Student: What is the target?

Tutor: The archaeal signal recognition particle 19 kDa protein, or possibly one domain of it. The site spans helical residues including E40, F43, R47 and R48, a neighbouring strand, and nearby loops.

I need to correct one omission before going further: those numbers count along the sequences themselves.

Student: The target sequence is: MARREYNDIILWPEYFDSGISRKKGRRVSKELSVTSPSCEDIFNVCRRLSLNPELEKGRAHPSRWYDPKGRVKVMKKFSKSETIIKVAKALSSRKK

The starting antibody Fv is: VH: EVQLVESGGGLVKPGGSLKLSCAASGFPFNKRIMSWVRQSPEKRLEWVAEVNPGIGSTYYPDTLTGRFTISRDNAKNTLYLEMTSLRSEDTAMYYCASESLQILYWGQGTLVTVSA VL: DIVMTQSPSSLAVSVGEKVTMSCRSSQSLLEEVINQNLLAWFQQKPGQSPKMLIYWASTRLSGVPDRFTGSGSGTDFTLTISSVQAEDLAVYYCKQSYSRPTFGGGTKLEIK

Folding the sequences together gives this model.
């Protein structure tokens, strides 16, 4: 089994989705959220932020096991909370 | 020390195929975005393929989709570029590249010449 | 794709002179969350592969001489060599990494 990296952070699309309640997994305010973000969108943002992202398609958020939308694993450069906020800001300010 | 060594270039006729390899060492290969960048005889640089770490999602410029296939073998620390239906405009030096945060590391290149 | 345009295409100067070259992008390269422009400069000496000089528009890599200065923001960027040395003979490329990477056409620097 591959050794788990303690410093990795998992980012789920649900964290940033304006259509998902906090109970169902949203981790940012609706002001910072976006409509239906894809794991590819999150990957591209994380690359721009120099977070060394890894895209993991086919994974499902625990509270939404029936709807796998993928996830992005990043190196821990900031706290998980700060990382989530930075990614949300970059997603919400994205042009085109 | 990051080292990237390309191989597999050569002379090939139009319509032919070629598979390039890049042997990587000195960094955690499986954690890095890996790319192929080519340089034409006119010295124009063009990104031609990239593969993310992990499950290996691939990306290509819209103009090259369908003829080039990038792949990686994380067990062998080797990056590949399979090129098919080669044309004379594909003649170039092909560089392997590794992205680490802000920094792009380049290999020495392998020359592909497509000529009748 | 983001189009990168470099000018001039070539220039020739004497050792000790100041050189300025331009790189323009078709859209802003500024990532506001980190307040950094995702623009890099590369040097390619004859017979060699490209080598990165500068990232984030103005941050020199370790070992790059102080005479190399990157500046600019948004869509307009400049590489300046304050006092050109004979070893600076090369083609200089800019590259954006805001999206799928694209390169400028290069500026060839010749030494008289």

Tutor: Each chain is numbered sequentially. Binder residues carry VH or VL, and the rest belong to the target. All structures and effects here are computed, with no binding measurements behind them. Each variant is compared with the best design so far, the reference.

Student: VH S100 has no steady target contact. What does VH S100Y do?

Tutor: It is predicted to be helpful and enters the reference. The ring packs on N52, probably bridging a gap serine cannot span, and VH S57 gains a hydrogen bond to K57.

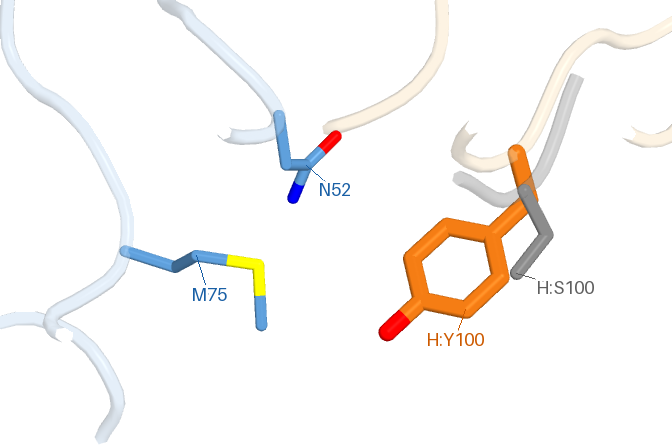
VH S100Y near N52 and M75, with the old side chain gray, the new one orange and target residues blue. The close-ups each come from a single predicted structure, whose polar contacts are dashed; the text follows the consensus of the predictions, so the two can differ.

Student: VL L38 packs on R48. What about VL L38Y?

Tutor: That is a poorer predicted binder. Tyrosine hydrogen-bonds to the R48 backbone, but the pose shifts. Although other contacts form, VH Y100 leaves N52 and VL E31 leaves L49, suggesting the ring fits only by displacing the binder.

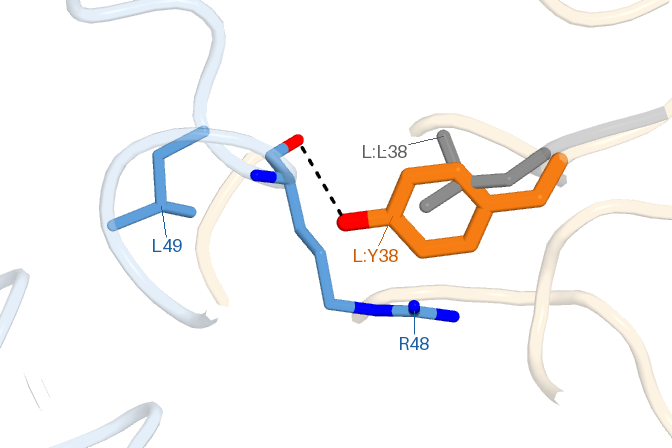
VL L38Y beside R48 and L49.

Student: VH I55 has no steady contact, while VL V33 packs on L49, K86, K89 and A90. How do VH I55S and VL V33Q fare together?

Tutor: They give a better predicted binder, and both carry forward. VH S55 hydrogen-bonds to the backbone of L55 and K57. VL Q33 gives up L49 but gains a backbone hydrogen bond to K86. Serine may let CDR-H2 settle against the strand, though neither substitution is isolated.

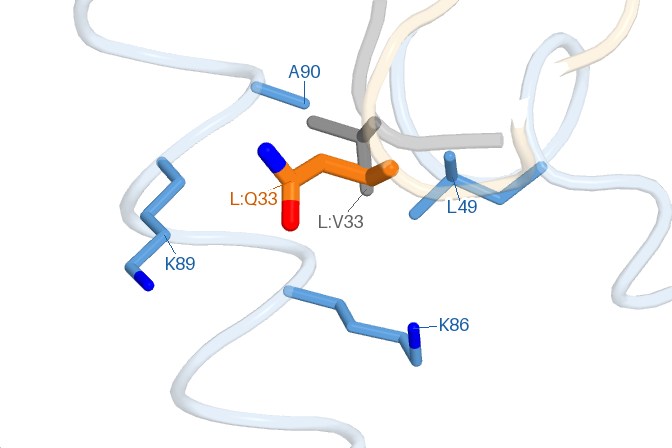
VL V33Q among L49, K86, K89 and A90.

Student: VH G54 just brushes E54 and L55. And VH G54A?

Tutor: The substitution is predicted to be harmful. Alanine packs on L55, but VH S55 loses its hydrogen bonds to L55 and K57. Even a methyl group seems to disturb the loop's fit.

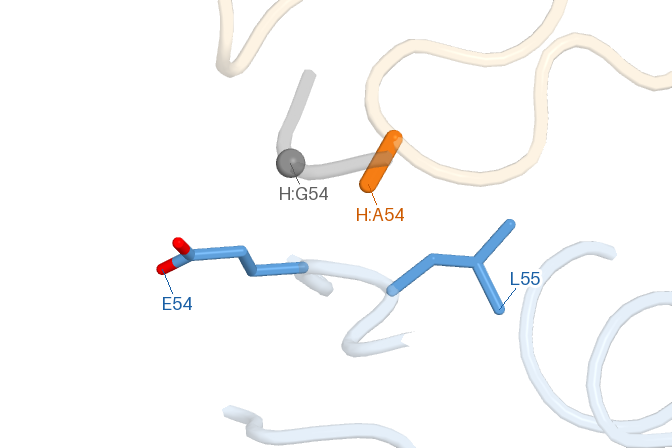
VH G54A next to E54 and L55.

Student: Consider VH N52I, VH S57L, VH L101G and VL Q33V. The old residues contact, respectively, F43; K57; S50, N52 and M75; and K86, K89 and A90.

Tutor: This is a better predicted binder and becomes the reference. VH I52 packs on F43 and L55, and VH L57 on E40, L55 and K57. VH G101 makes a backbone hydrogen bond to N52, VL V33 regains L49, and VH Y59 hydrogen-bonds to E40. Covering nonpolar surface around L55 plausibly contributes, but the credit belongs to the set.

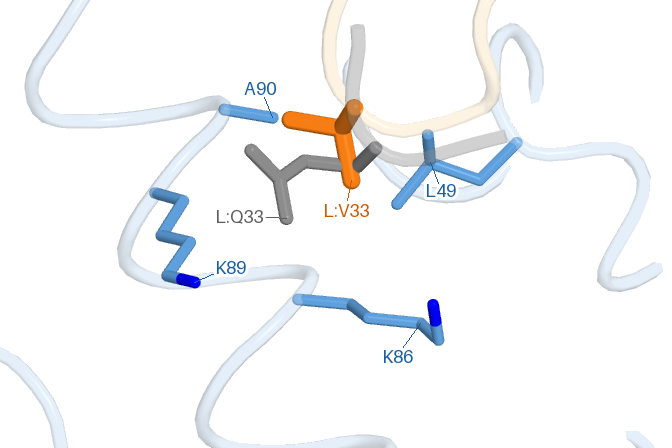
VL Q33V among L49, K86, K89 and A90.

Student: VH I52 and VH L57 make that packing, VH S55 bonds to L55 and K57, and VH E99 forms a salt bridge with R47. What of VH I52Y, VH S55G, VH L57F and VH E99Q?

Tutor: A far poorer predicted binder results. The pose shifts, with VH Y52 against F43, N52 and P53 and the other new residues lacking steady contact. VH P53 also loses its backbone bond to L55. Bulkier rings and the lost charge could each be responsible.

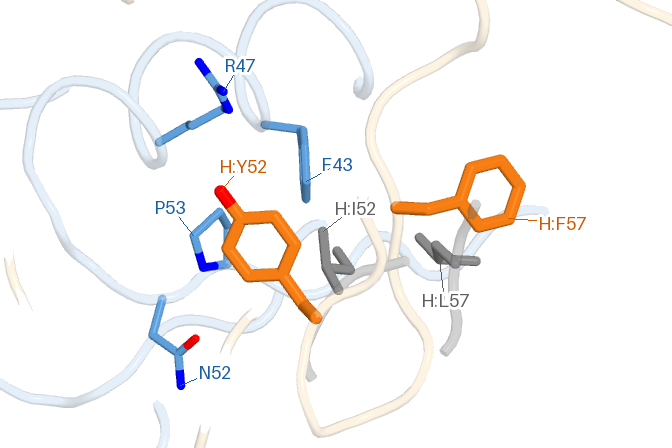
VH I52Y and VH L57F near F43, R47, N52 and P53, with the old binder overlaid on the new pose.

Student: VH P28 has no steady contact, and VH G54 grazes the strand. What about VH P28N with VH G54F?

Tutor: The pair is predicted to be harmful. VH N28 stays uninvolved, and phenylalanine packs on E54 and E56. VH K31 gains a salt bridge with D8, but hydrogen bonds from VH P53 to L55 and VH S55 to K57 disappear. As with alanine, a side chain at VH 54 probably unsettles the loop.

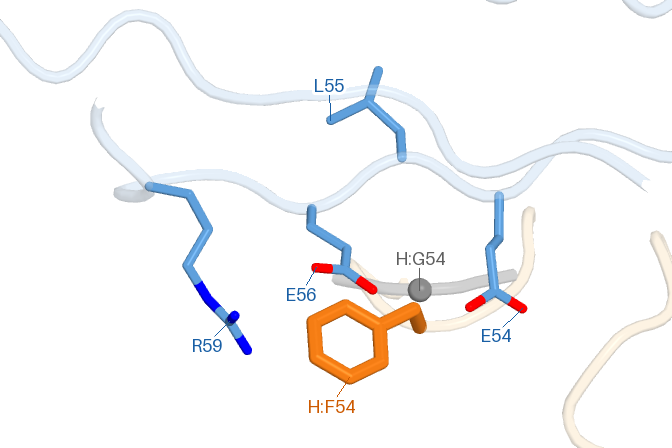
VH G54F near E54, L55, E56 and R59.

Student: The VH G101 backbone bonds to N52, and VL Y98 packs on R48. What happens with VH G101L and VL Y98D?

Tutor: Together they are predicted to be harmless, with no gain, so the reference stays. Leucine packs on S50 and N52, while aspartate makes a salt bridge and a backbone hydrogen bond with R48. The new contacts may simply offset the old.

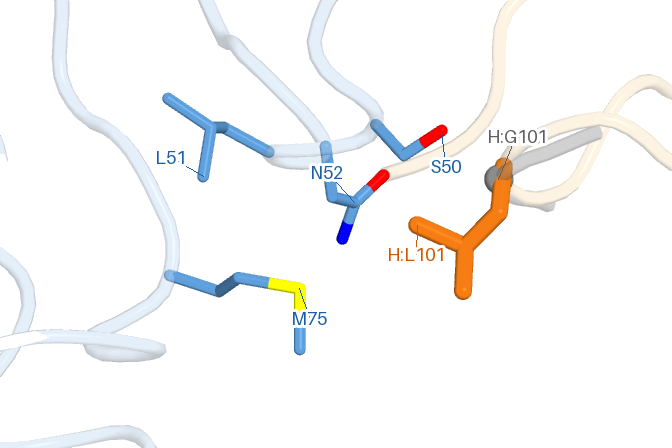
VH G101L near S50, L51, N52 and M75.

Student: VH Y59 bonds to E40, VH Y100 and VH G101 contact N52, and VL S97 brushes R48. How about VH Y59D, VH Y100W, VH G101L and VL S97T?

Tutor: That variant is a poorer predicted binder. Aspartate loses E40, tryptophan hardly reaches N52, leucine lies on M75, and threonine still only brushes R48. VH S55 also loses its bond to K57. Looser contact with E40 and N52 may explain the decline.

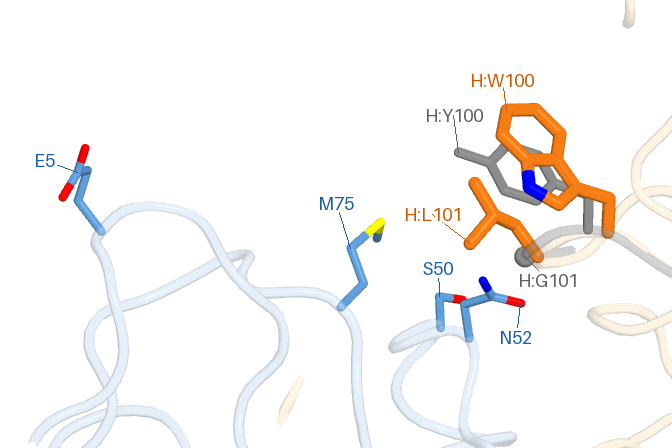
VH G101L and VH Y100W near E5, S50, N52 and M75.

Student: VH P53 contacts F43, E54 and L55, VH S55 holds L55 and K57, VH E99 pairs with R47, and VL L38 touches R48. What about VH P53S, VH S55Y, VH E99M and VL L38R?

Tutor: The combination is predicted to be very harmful. The binder has no reliable placement, so new contacts cannot be read. Reshaping CDR-H2, removing an acid and putting arginine near R48 are all plausible causes.

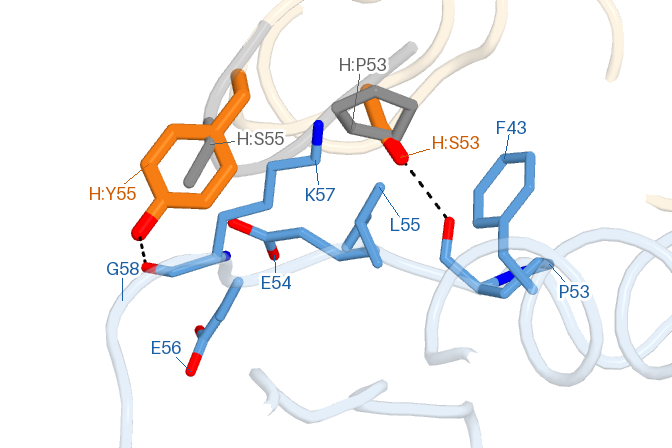
VH P53S and VH S55Y with F43, P53, E54, L55, E56, K57 and G58.

Student: VH I52 covers F43 and L55, and VH S55 bonds to L55 and K57. And VH I52S with VH S55R?

Tutor: They make a poorer predicted binder. VH S52 keeps only F43, VH R55 merely skims E54, and VH P53 loses its bond to L55. The small serine probably leaves L55 uncovered, while arginine may suit the vicinity of K57 badly.

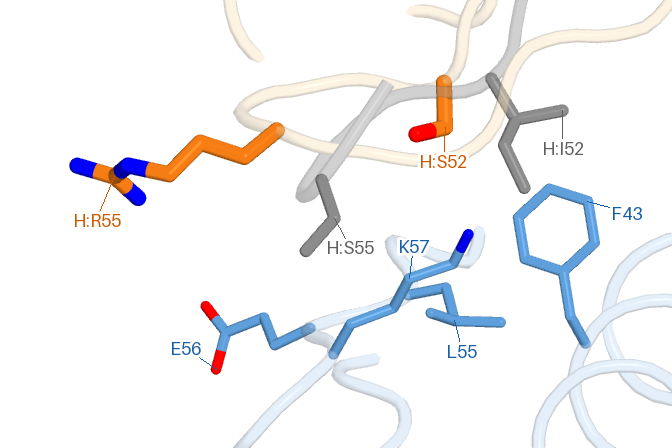
VH S55R and VH I52S near F43, L55, E56 and K57.

Student: VL Q36 has no steady contact. Does VL Q36E matter?

Tutor: It is predicted to be harmless, leaving the reference unchanged. Glutamate finds no partner either, presumably being too distant from the target.

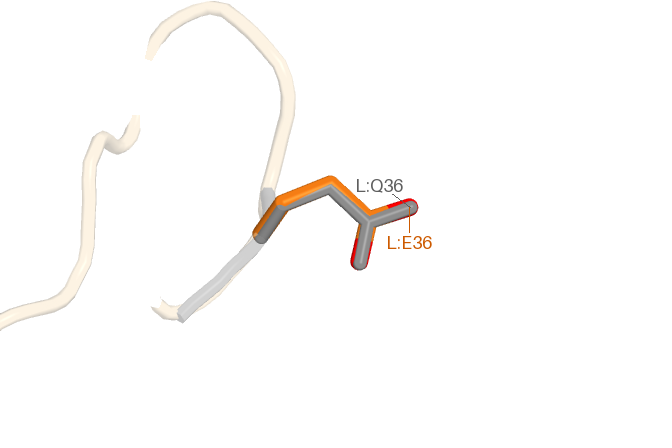
VL Q36E, with no target residue close enough to draw.

Student: VH L57 packs on E40, L55 and K57, and VH Q102 hydrogen-bonds to S50. What about VH L57R and VH Q102L?

Tutor: This is a much poorer predicted binder. Arginine forms a salt bridge with E40, but leaves L55 and brings positive charge near K57, to which VH S55 no longer bonds. VH L102 only packs on S50. Repulsion and lost contacts likely outweigh the salt bridge.

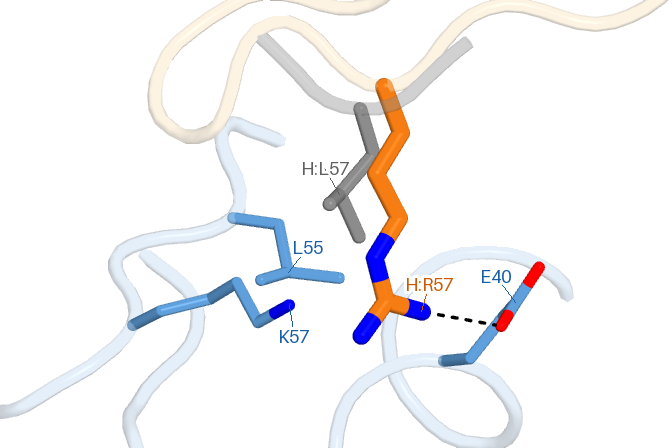
VH L57R among E40, L55 and K57.

Student: VH F29 has no steady contact, VH S55 bonds to L55 and K57, and VH Y100 and VH G101 meet N52. How do VH F29V, VH S55I, VH Y100D and VH G101L fare?

Tutor: The set is predicted to be harmful. Isoleucine keeps the backbone bond with L55 but only packs on K57. Valine and aspartate make no steady contact, and leucine rests on R3 and M75. Losing N52 and the K57 bond may be the cost, although valine could also alter CDR-H1 internally.

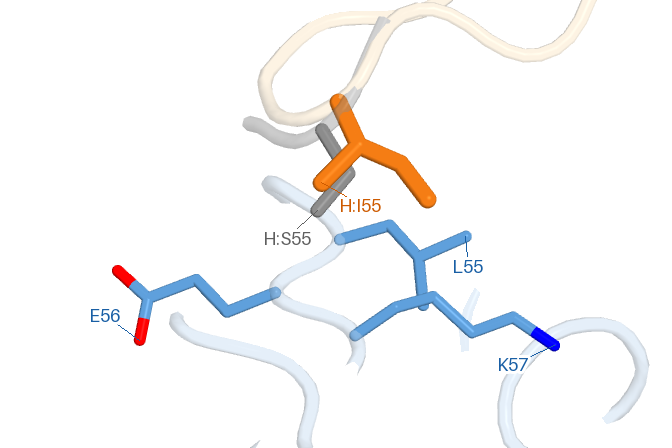
VH S55I beside L55, E56 and K57.

Student: VL E31 has a salt bridge with R48 and packs on L49. What does VL E31T do?

Tutor: It yields a poorer predicted binder. Threonine scarcely reaches R48, and new bonds from VH K31 to D8 and VL Y98 to R48 do not compensate. As a lone substitution, it suggests that glutamate's charge and reach matter here.

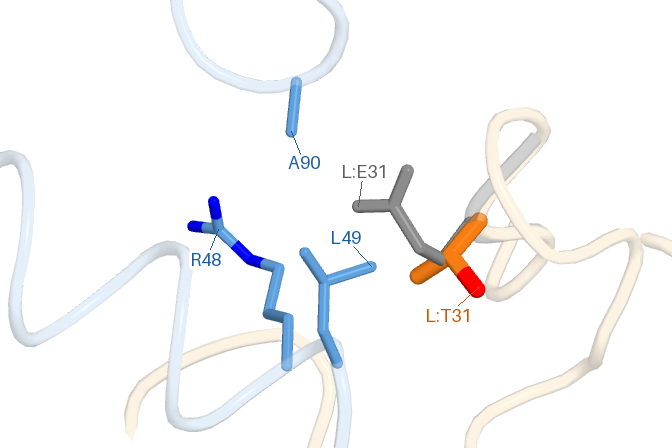
VL E31T near R48, L49 and A90.

Student: VH G101 bonds to N52, and VL V33 packs on L49, K86, K89 and A90. What about VH G101Y with VL V33L?

Tutor: These are predicted to be harmful. Tyrosine trades N52 for packing on S50, M75 and K77. Leucine keeps L49, K89 and A90, with a backbone hydrogen bond to K86. The contacts offer no clear explanation.

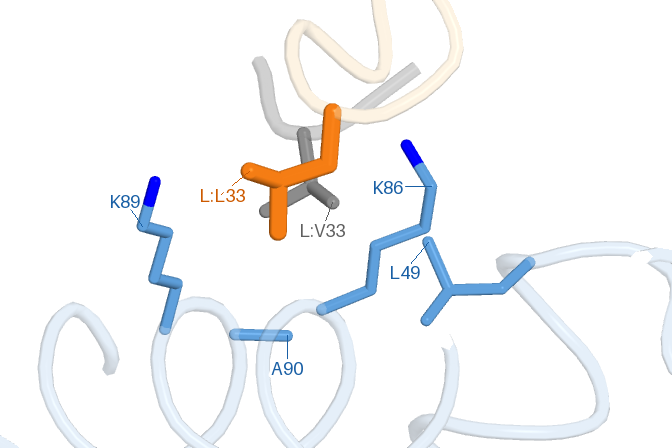
VL V33L among L49, K86, K89 and A90.

Student: VH Y100 packs on N52. And VH Y100F?

Tutor: The change is predicted to be harmless, and the reference keeps tyrosine. Phenylalanine also packs on N52, so the ring appears to matter more than the hydroxyl.

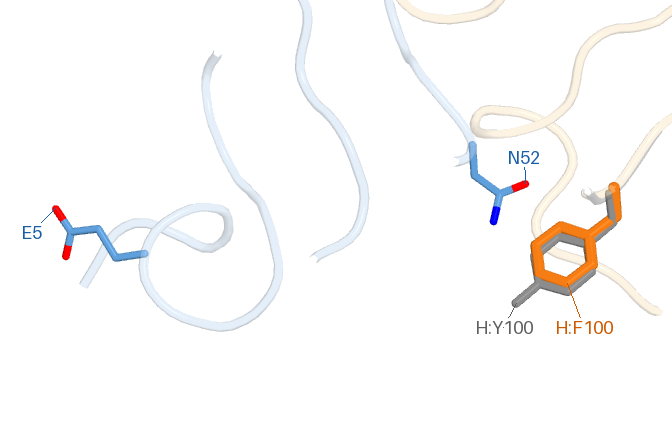
VH Y100F near E5 and N52.

Student: VH K31 has a salt bridge with E54, and VL Y98 packs on R48. What about VH K31L and VL Y98F?

Tutor: The pair is predicted to be harmless and is not carried forward. Leucine packs on E54 and phenylalanine on R48, suggesting that neither this salt bridge nor the hydroxyl is essential.

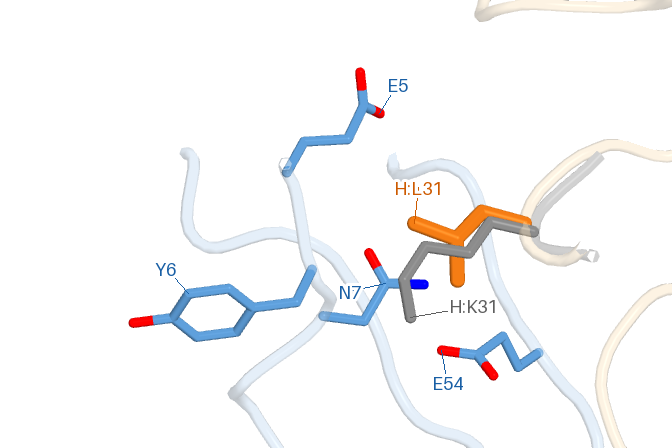
VH K31L near E5, Y6, N7 and E54.

Student: Which design is best overall?

Tutor: The one carrying VH N52I, VH I55S, VH S57L, VH S100Y and VH L101G, with VL back at its starting sequence. It is a far better predicted binder than the start, with a confidently modelled interface.

Its sequence is: VH: EVQLVESGGGLVKPGGSLKLSCAASGFPFNKRIMSWVRQSPEKRLEWVAEVIPGSGLTYYPDTLTGRFTISRDNAKNTLYLEMTSLRSEDTAMYYCASEYGQILYWGQGTLVTVSA VL: DIVMTQSPSSLAVSVGEKVTMSCRSSQSLLEEVINQNLLAWFQQKPGQSPKMLIYWASTRLSGVPDRFTGSGSGTDFTLTISSVQAEDLAVYYCKQSYSRPTFGGGTKLEIK

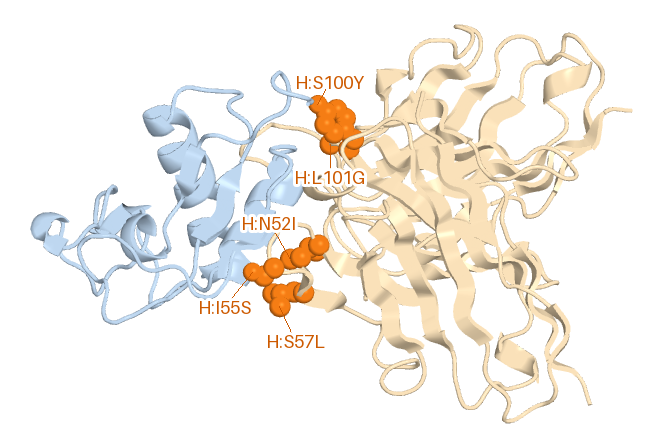
The final complex, with the target pale blue, the binder pale orange and side chains differing from the start as orange spheres.

Student: So what does this target want?

Tutor: The predictions favor a CDR-H2 that hydrogen-bonds to the backbone at L55 and K57, using VH P53, glycine at VH 54 and a small polar residue at VH 55. Aliphatic side chains at VH 52 and VH 57 cover the surface around F43 and L55, and VH Y59 bonds to E40. Acids meet the arginines: VH E50 and VH E99 at R47, and VL E31 at R48. Tyrosine or phenylalanine at VH 100 suits N52, VH Q102 bonds to S50, and VL V33 fits among L49, K86, K89 and A90.

They disfavor side chains at VH 54, tyrosine at VL 38 and loss of the acid at VL 31. Arginine near K57, bulky rings at VH 52, 55 or 57, and replacing VH E99 also look risky, though that evidence comes only from combined substitutions.